The target is a DUF3303 family protein from unclassified Methanomassiliicoccales.

Target sequence, possibly a single domain of the protein: MTYCMVTHSWKSEQYKLVARKVIEALQNLPKGTAIISSHVDARLNSAWCVYETGNPDELVSYLVKSVPEMTSQAIPVIQFFPPCADLYKMIHVMSQ

Starting antibody Fv, numbered sequentially along each chain: VH: EVQLVESGGGLVKPGGSLKLSCAASGFTFDDYNMSWVRQTPEKRLEWVAMISNDGDLKYYPDSVKGRFTISRDNAKNTLYLQMSSLRSEDTAMYYCARSYGRNSFGYWGQGTLVTVSS VL: DIQMTQSPASQSASLGESVTITCLASQTINDHLAWYQQKPGKSPQLLIYAAKYLMDGVPSRFSGSGSGTKFSFKISSLQAEDFVSYYCQQGYTNLLTFGGGTKLEIK

Folding the sequences together gives this model.
Amino acid sequence: MTYCMVTHSWKSEQYKLVARKVIEALQNLPKGTAIISSHVDARLNSAWCVYETGNPDELVSYLVKSVPEMTSQAIPVIQFFPPCADLYKMIHVMSQ
Amino acid sequence: EVQLVESGGGLVKPGGSLKLSCAASGFTFDDYNMSWVRQTPEKRLEWVAMISNDGDLKYYPDSVKGRFTISRDNAKNTLYLQMSSLRSEDTAMYYCARSYGRNSFGYWGQGTLVTVSS
Amino acid sequence: DIQMTQSPASQSASLGESVTITCLASQTINDHLAWYQQKPGKSPQLLIYAAKYLMDGVPSRFSGSGSGTKFSFKISSLQAEDFVSYYCQQGYTNLLTFGGGTKLEIK
Repeated sequence: MTYCMVTHSWKSEQYKLVARKVIEALQNLPKGTAIISSHVDARLNSAWCVYETGNPDELVSYLVKSVPEMTSQAIPVIQFFPPCADLYKMIHVMSQ
Repeated sequence: EVQLVESGGGLVKPGGSLKLSCAASGFTFDDYNMSWVRQTPEKRLEWVAMISNDGDLKYYPDSVKGRFTISRDNAKNTLYLQMSSLRSEDTAMYYCARSYGRNSFGYWGQGTLVTVSS
Repeated sequence: DIQMTQSPASQSASLGESVTITCLASQTINDHLAWYQQKPGKSPQLLIYAAKYLMDGVPSRFSGSGSGTKFSFKISSLQAEDFVSYYCQQGYTNLLTFGGGTKLEIK
């Protein structure tokens, strides 16, 4: 299980259609995948979502097929705040 | 069932004008961006216009900019293409197409033929 | 404008063989590439969008791959109905462009 940031974009004029499809897609996420946080820009054309998943490629494929109007790209991420163990190790190394 | 039916094609002399219509049914028309795509006698596909779902944004390639105008009437579920200053190279089958995602065309009508000749 | 260079322009093949069609974009289009099939006398039909995702009802012998500037479309185990025309199309910008097409002919 890892955290990944999935970035989303869509044509702003289609935001209502995208929202309806996303709501349905989130109800049927692949097994072992959970949404952690979601932020939508104020212009309603982009979103940044953090998921916990064991299979980021499966998650992206599911989202693309469920919402063809929405572009999705996953990036593995590490929690910076509150600090996680991996970040704390990196801060320790840099302070020497 | 998504249906797109084009009409208004015909024979026109160079410099003439023609208005095409596309009747849409089987989906919520004002949710979707719409396009006109033409196919030349040489079988090349060319996109010629796109209009946003609410009609506020319109896009054209340089080959038709200033001569063609896309419009839509969402109350009538109808897409239009007003063509003017027609040239022989505008001879083509004109298709109405609905967006699917990533500016692809998921649904196409049967086409209406426009012939521009002396 | 983004130019799409599709090759080959025509291809002969036999039933059961595999073929690959290539589209090259003049600049990156990320994954914004679609593949269409057109049967004689019919309008084009979307087979693949976003470079690799098959539309519902499209047989699994069709596949797509690539990102950026180079894209491939493959038909495995050719059937008689596959000997028609194919086009790629980029949708990365709002100035949409098609490849020149590939006509697939039976030997």

All structures here are computed, so every effect on binding is a prediction rather than a measurement.

Round 1 applies heavy G101W and light Y49K to the starting design, which serves as the template. The modelled interface deteriorates sharply, and the variant cannot be placed reliably on the target. In the template, heavy G101 in CDR-H3 grazes target P68 and E69, while light Y49, a framework residue, rests against target V64 and P68 and hydrogen-bonds to the V64 backbone. Tryptophan may crowd the loop, or lysine may be a poor substitute for an aromatic face.

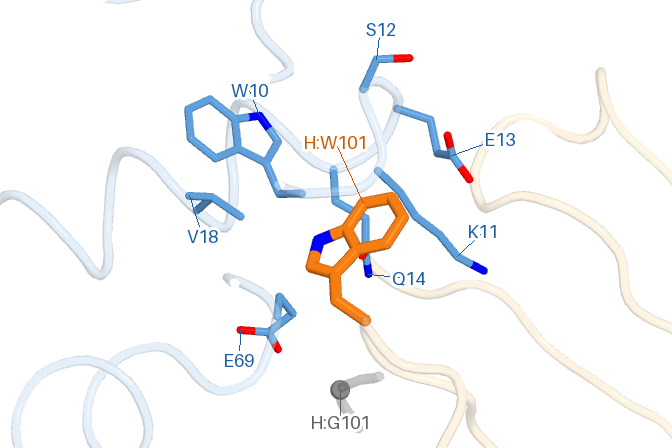
Heavy G101W, overlaid on the template pose near target Q14 and E69, with the old side chain gray, the new one orange and target residues blue. Here and below, any dashes link polar atoms that lie close in one sampled model; some don't hold up in repeat predictions, and the text doesn't count them.

Round 2 pairs heavy G101I with light H32P. The predicted effect is strongly negative, again without a dependable binding pose. Light H32 in CDR-L1 only brushes target T71, so little direct contact is at stake. Proline could distort that loop, and heavy 101 may need the small size or flexibility of glycine.

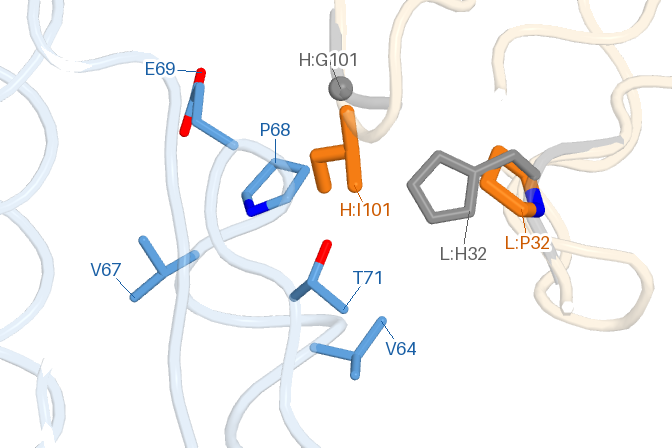
Heavy G101I and light H32P, overlaid on the template pose near target P68, E69 and T71.

Round 3 tests heavy L57D in CDR-H2, and the modelled interface improves. The leucine has only a glancing contact with target E13, and the aspartate makes no persistent contact. Elsewhere, heavy D31 gains a backbone hydrogen bond to target Q14. Any benefit seems indirect, since the local contacts do not explain it. The variant becomes the template.

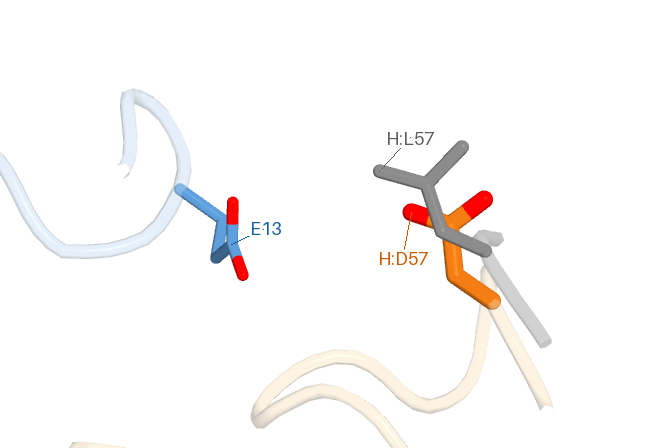
Heavy L57D beside target E13.

In round 4, heavy D31Q/Y32R has a large negative predicted effect and leaves the pose undetermined. Both original CDR-H1 residues lie against target L17, and heavy D31 adds a salt bridge to target R20 alongside its bond to Q14. Removing an acid and adding a base probably suits this positively charged helix poorly.

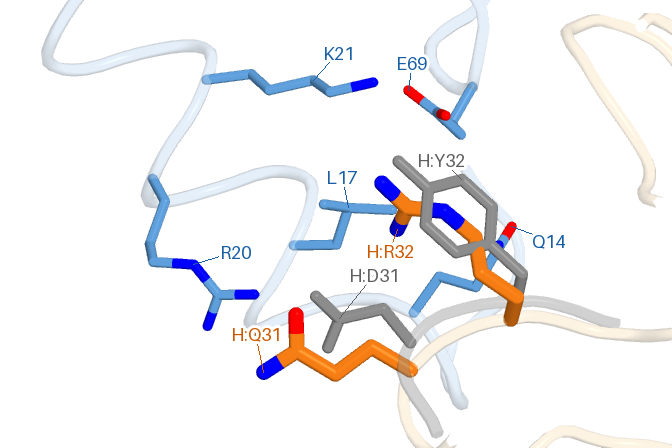
Heavy D31Q/Y32R, overlaid on the template pose near target L17, R20 and K21.

With heavy Y100L and light L54S in round 5, the modelled interface deteriorates severely and no trustworthy complex emerges. Heavy Y100 sits against target P68, whereas light L54 scarcely reaches target K65. Aromatic rings stack well on proline, making the lost tyrosine a plausible cause, although the substitutions are not tested apart.

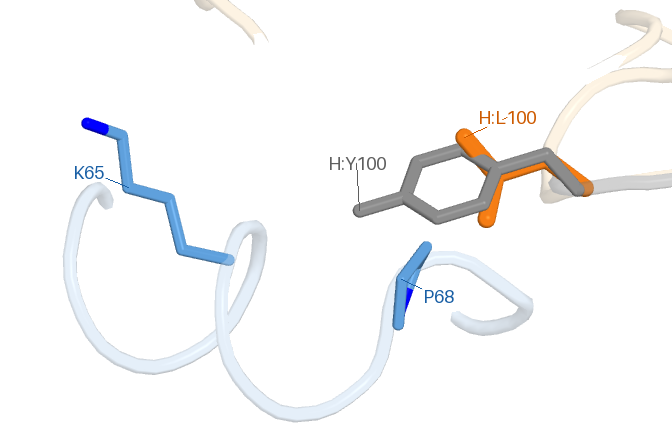
Heavy Y100L with target K65 and P68.

Round 6 introduces heavy N53Q/R102T. The predicted effect is heavily negative, with no settled pose. In the template, heavy N53 lies against target E13 and hydrogen-bonds to its backbone, and heavy R102 leans on target T71. The longer glutamine may misplace the amide, while threonine lacks the reach of arginine.

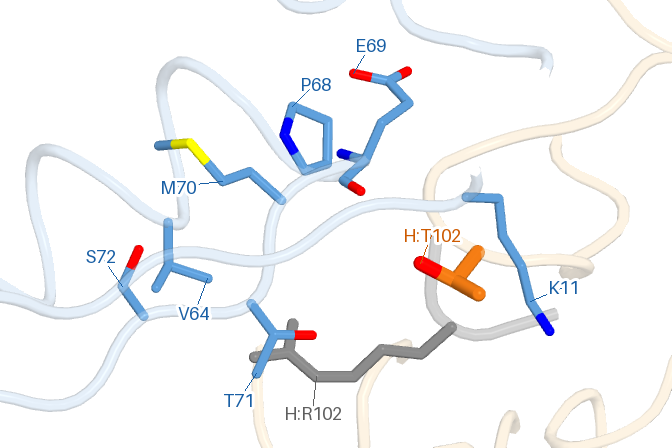
Heavy R102T near target P68, M70 and T71.

Heavy D31W/Y100V follows in round 7, and the modelled interface deteriorates greatly. The variant has no reliable placement. Tryptophan cannot reproduce the salt bridge from heavy D31 to target R20, and valine offers target P68 much less surface than tyrosine. Either loss could account for the result.

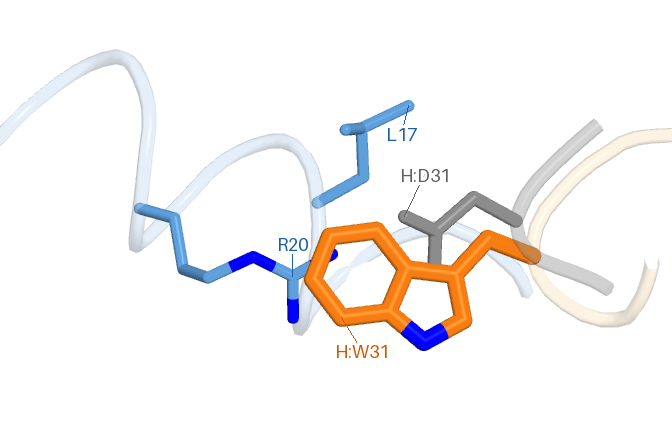
Heavy D31W, overlaid on the template pose beside target L17 and R20.

Round 8 combines heavy N53Q/R102Y, for a strongly negative predicted effect and an unresolved pose. The contacts at stake are again those with target E13 and T71. A large aromatic at heavy 102 does not rescue the pair, but because both this round and round 6 include heavy N53Q, the arginine's own contribution remains uncertain.

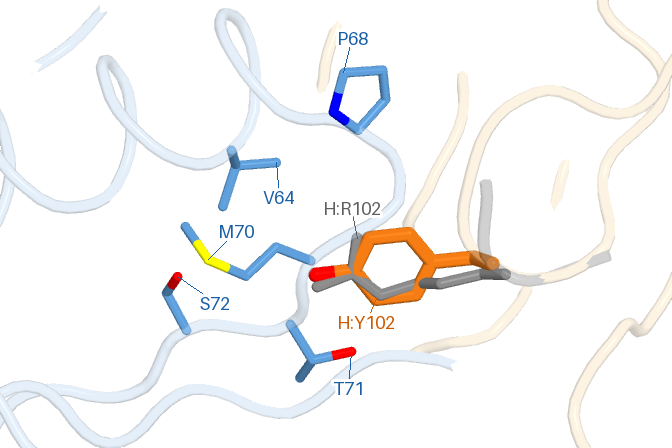
Heavy R102Y, overlaid on the template pose near target P68, M70 and T71.

Under heavy M50E/N103E in round 9, the modelled interface deteriorates drastically, and no pose is well supported. Heavy M50 just reaches target K11, and heavy N103 hydrogen-bonds to it. Glutamates might seem natural partners for a lysine, but they may fit badly here, repel each other or lie too near target E13.

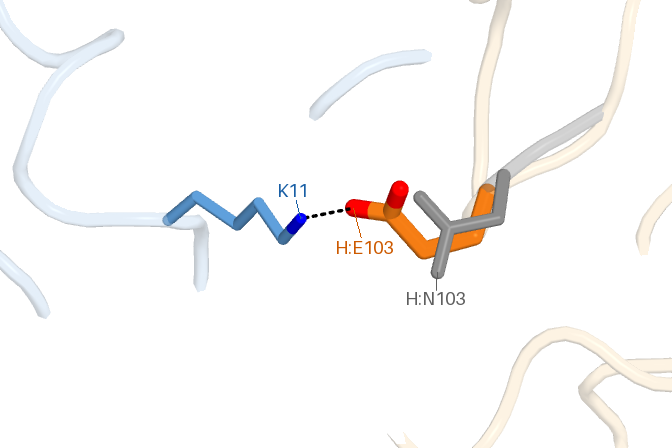
Heavy N103E beside target K11.

Round 10 makes heavy S99D and light Y49F, and the predicted effect is positive. Where the serine only skims target Q14, the aspartate hydrogen-bonds to it. The phenylalanine keeps the tyrosine's packing against target V64 and P68, suggesting that the ring is enough on this nonpolar patch. Heavy R102 also regains a hydrogen bond to the target M70 backbone seen in the starting design, while heavy D31 loses its bond to Q14. Both substitutions enter the template, with the credit undivided.

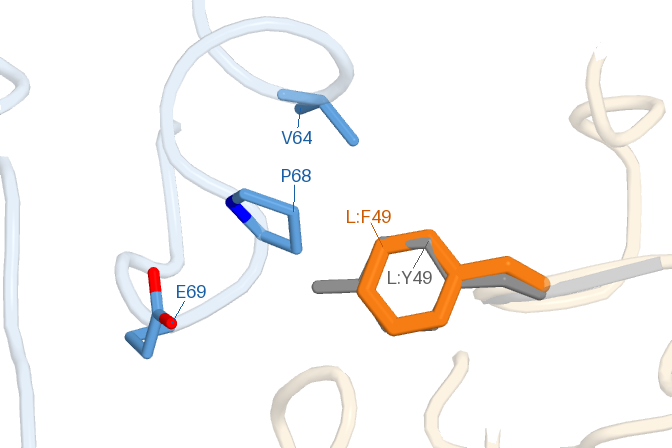
Light Y49F with target V64, P68 and E69.

Round 11 tests heavy Y32K alone. The modelled interface deteriorates. The lysine forms a salt bridge with target E69, but gives up the tyrosine's packing against target L17 and brings a positive charge close to target K21. Heavy R102 also loses its bond to the M70 backbone. The new ion pair apparently cannot offset these costs, so the template keeps its tyrosine.

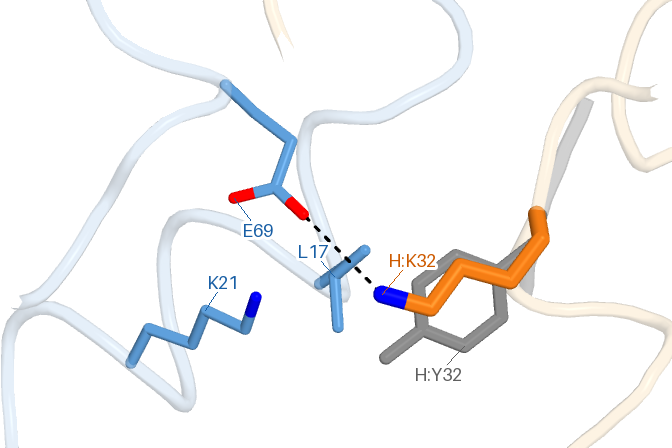
Heavy Y32K among target L17, K21 and E69.

In round 12, heavy D31L/Y32F and light Y53L/N94E together have a strongly negative predicted effect, leaving no credible pose. Phenylalanine preserves a ring for target L17, but leucine at heavy 31 cannot pair with target R20. Light Y53 in CDR-L2 gives up the ring that covers target S61 and V64, and light N94 in CDR-L3, by now hydrogen-bonded to target K11, becomes longer and charged. No single cause can be assigned.

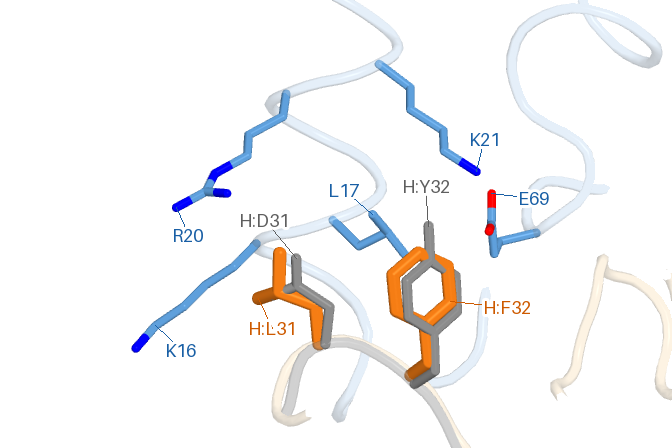
Heavy D31L/Y32F near target L17, R20 and K21.

Round 13 brings heavy R102F/N103E, and the modelled interface deteriorates so far that the pose is indeterminate. Phenylalanine cannot donate the hydrogen bond that heavy R102 makes to the target M70 backbone. Glutamate again displaces the asparagine bonded to target K11, which hints that charge complementarity alone is insufficient at heavy 103.

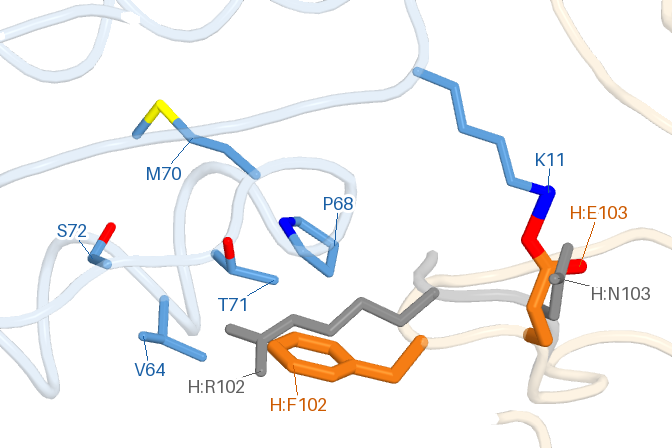
Heavy R102F/N103E with target K11, M70 and T71.

For heavy D31S/Y32W/Y100R with light Y53V in round 14, the predicted effect is negative and large. No dependable complex is obtained. The set removes the acid facing target R20, enlarges the ring against L17, and replaces the tyrosines on P68 and on S61 and V64. The loss of several established contacts at once is a likely explanation.

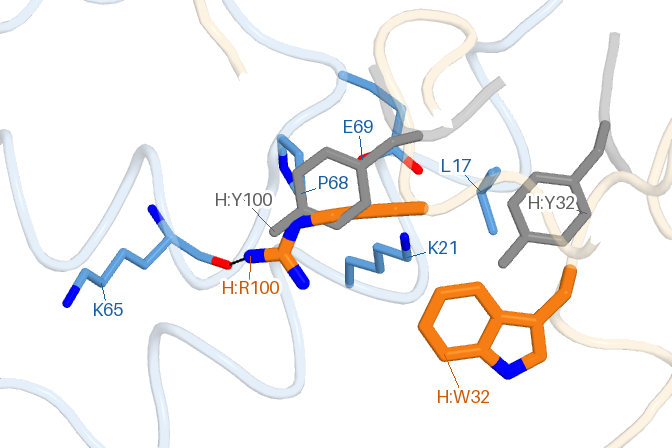
Heavy Y100R/Y32W near target L17, K21 and P68.

Round 15 combines heavy D31G/N53G/D99P with light F49Y. The modelled interface deteriorates severely, with no consistent placement. The heavy substitutions remove the side chains that engage target R20, E13 and Q14, and glycine and proline may also reshape the loops. Light F49Y restores a residue that packs against target V64 and P68 in earlier templates, so it is the least likely cause.

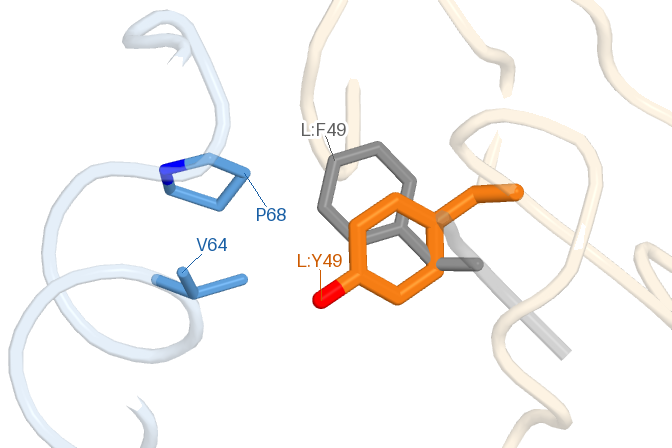
Light F49Y beside target V64 and P68.

Heavy S52G/R102G, in round 16, has a negative predicted effect. Heavy 52 no longer rests on target E13. Heavy 102 exchanges its bond to the target M70 backbone and its packing on T71 for a faint contact with P68, and light N94 loses its bond to target K11. The complex can evidently still be modelled without the arginine, but the trimmed side chains leave the interface sparser.

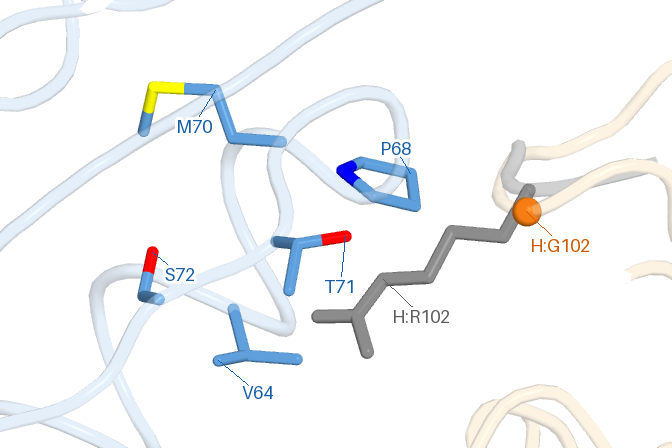
Heavy R102G near target P68, M70 and T71.

Round 17 pairs heavy N33Q with light N94D, and the modelled interface improves. Heavy 33 in CDR-H1 switches its hydrogen bond from target E13 to K11, while light 94 turns its hydrogen bond with K11 into a salt bridge. Heavy R102 shifts its backbone partner from target M70 to P68, and heavy D99 loses its bond to target Q14. Better coordination of the lysine from both chains probably outweighs that loss. The pair is carried forward.

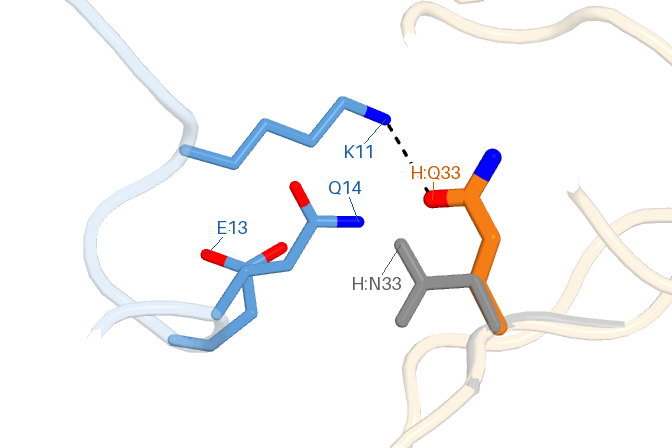
Heavy N33Q with target K11, E13 and Q14.

Round 18 applies heavy N53H/D57L/F105L and light Y92L. The predicted effect is positive. In the current template, heavy D57 sits close to the like-charged target E13, and the restored leucine replaces this with packing against the same residue. Heavy 53 only grazes E13 before and after, and neither heavy 105 nor light 92 holds a lasting target contact. Relief of repulsion is plausible but not isolated, and the opposite exchange helps in round 3, so the preference at heavy 57 may depend on its surroundings. All of these substitutions are retained.

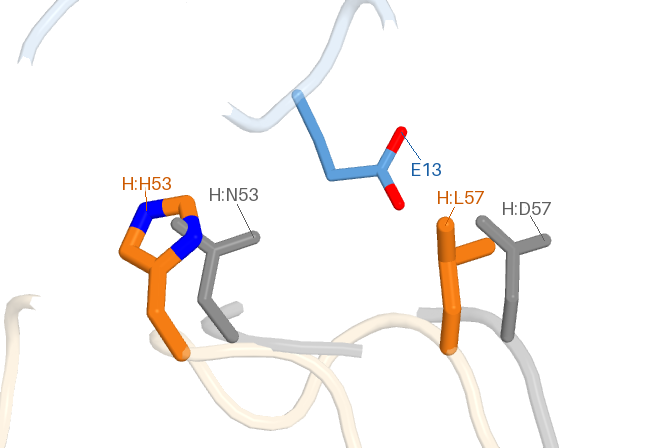
Heavy D57L/N53H beside target E13.

The round 18 design is the best overall, with a confidently modelled interface and a large predicted improvement over the start. It carries heavy N33Q/N53H/S99D/F105L and light Y49F/Y92L/N94D, with heavy 57 back at leucine.

Final sequence: VH: EVQLVESGGGLVKPGGSLKLSCAASGFTFDDYQMSWVRQTPEKRLEWVAMISHDGDLKYYPDSVKGRFTISRDNAKNTLYLQMSSLRSEDTAMYYCARDYGRNSLGYWGQGTLVTVSS VL: DIQMTQSPASQSASLGESVTITCLASQTINDHLAWYQQKPGKSPQLLIFAAKYLMDGVPSRFSGSGSGTKFSFKISSLQAEDFVSYYCQQGLTDLLTFGGGTKLEIK

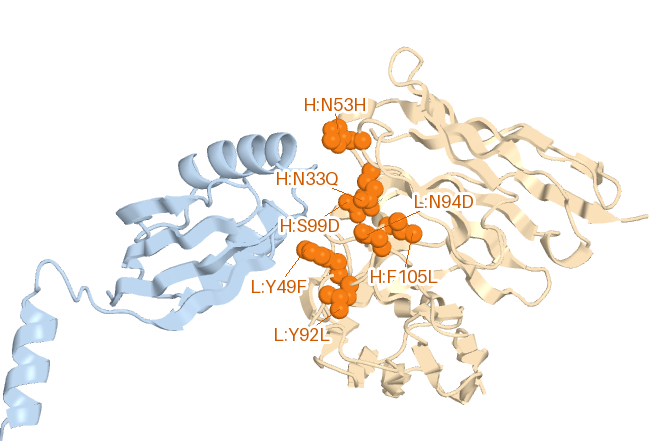
The whole final complex, with the target pale blue, the binder pale orange and side chains that differ from the start shown as orange spheres.

The predictions favor a binder that surrounds target K11 with polar partners: amides at heavy Q33 and N103, and a short acid at light D94. On the helix bearing target L17 and R20, they favor an acid at heavy 31 for the salt bridge and an aromatic at heavy 32 for packing. Target S61, V64 and P68 are best covered by rings, supplied by light Y53, light F49 and heavy Y100. A long hydrogen-bond donor, heavy R102, reaches the target P68 backbone and lies along E69 and T71, while heavy L57 provides uncharged packing against target E13 in the final context.

The predictions disfavor a positive charge at heavy 32, near target K21, and this is the clearest warning because lysine is tested there alone. Variants that enlarge heavy G101, put glutamate at heavy 103, or replace heavy D31, Y100, R102 or light Y53 also fare poorly. These are best avoided, although the evidence for each comes only from combined substitutions.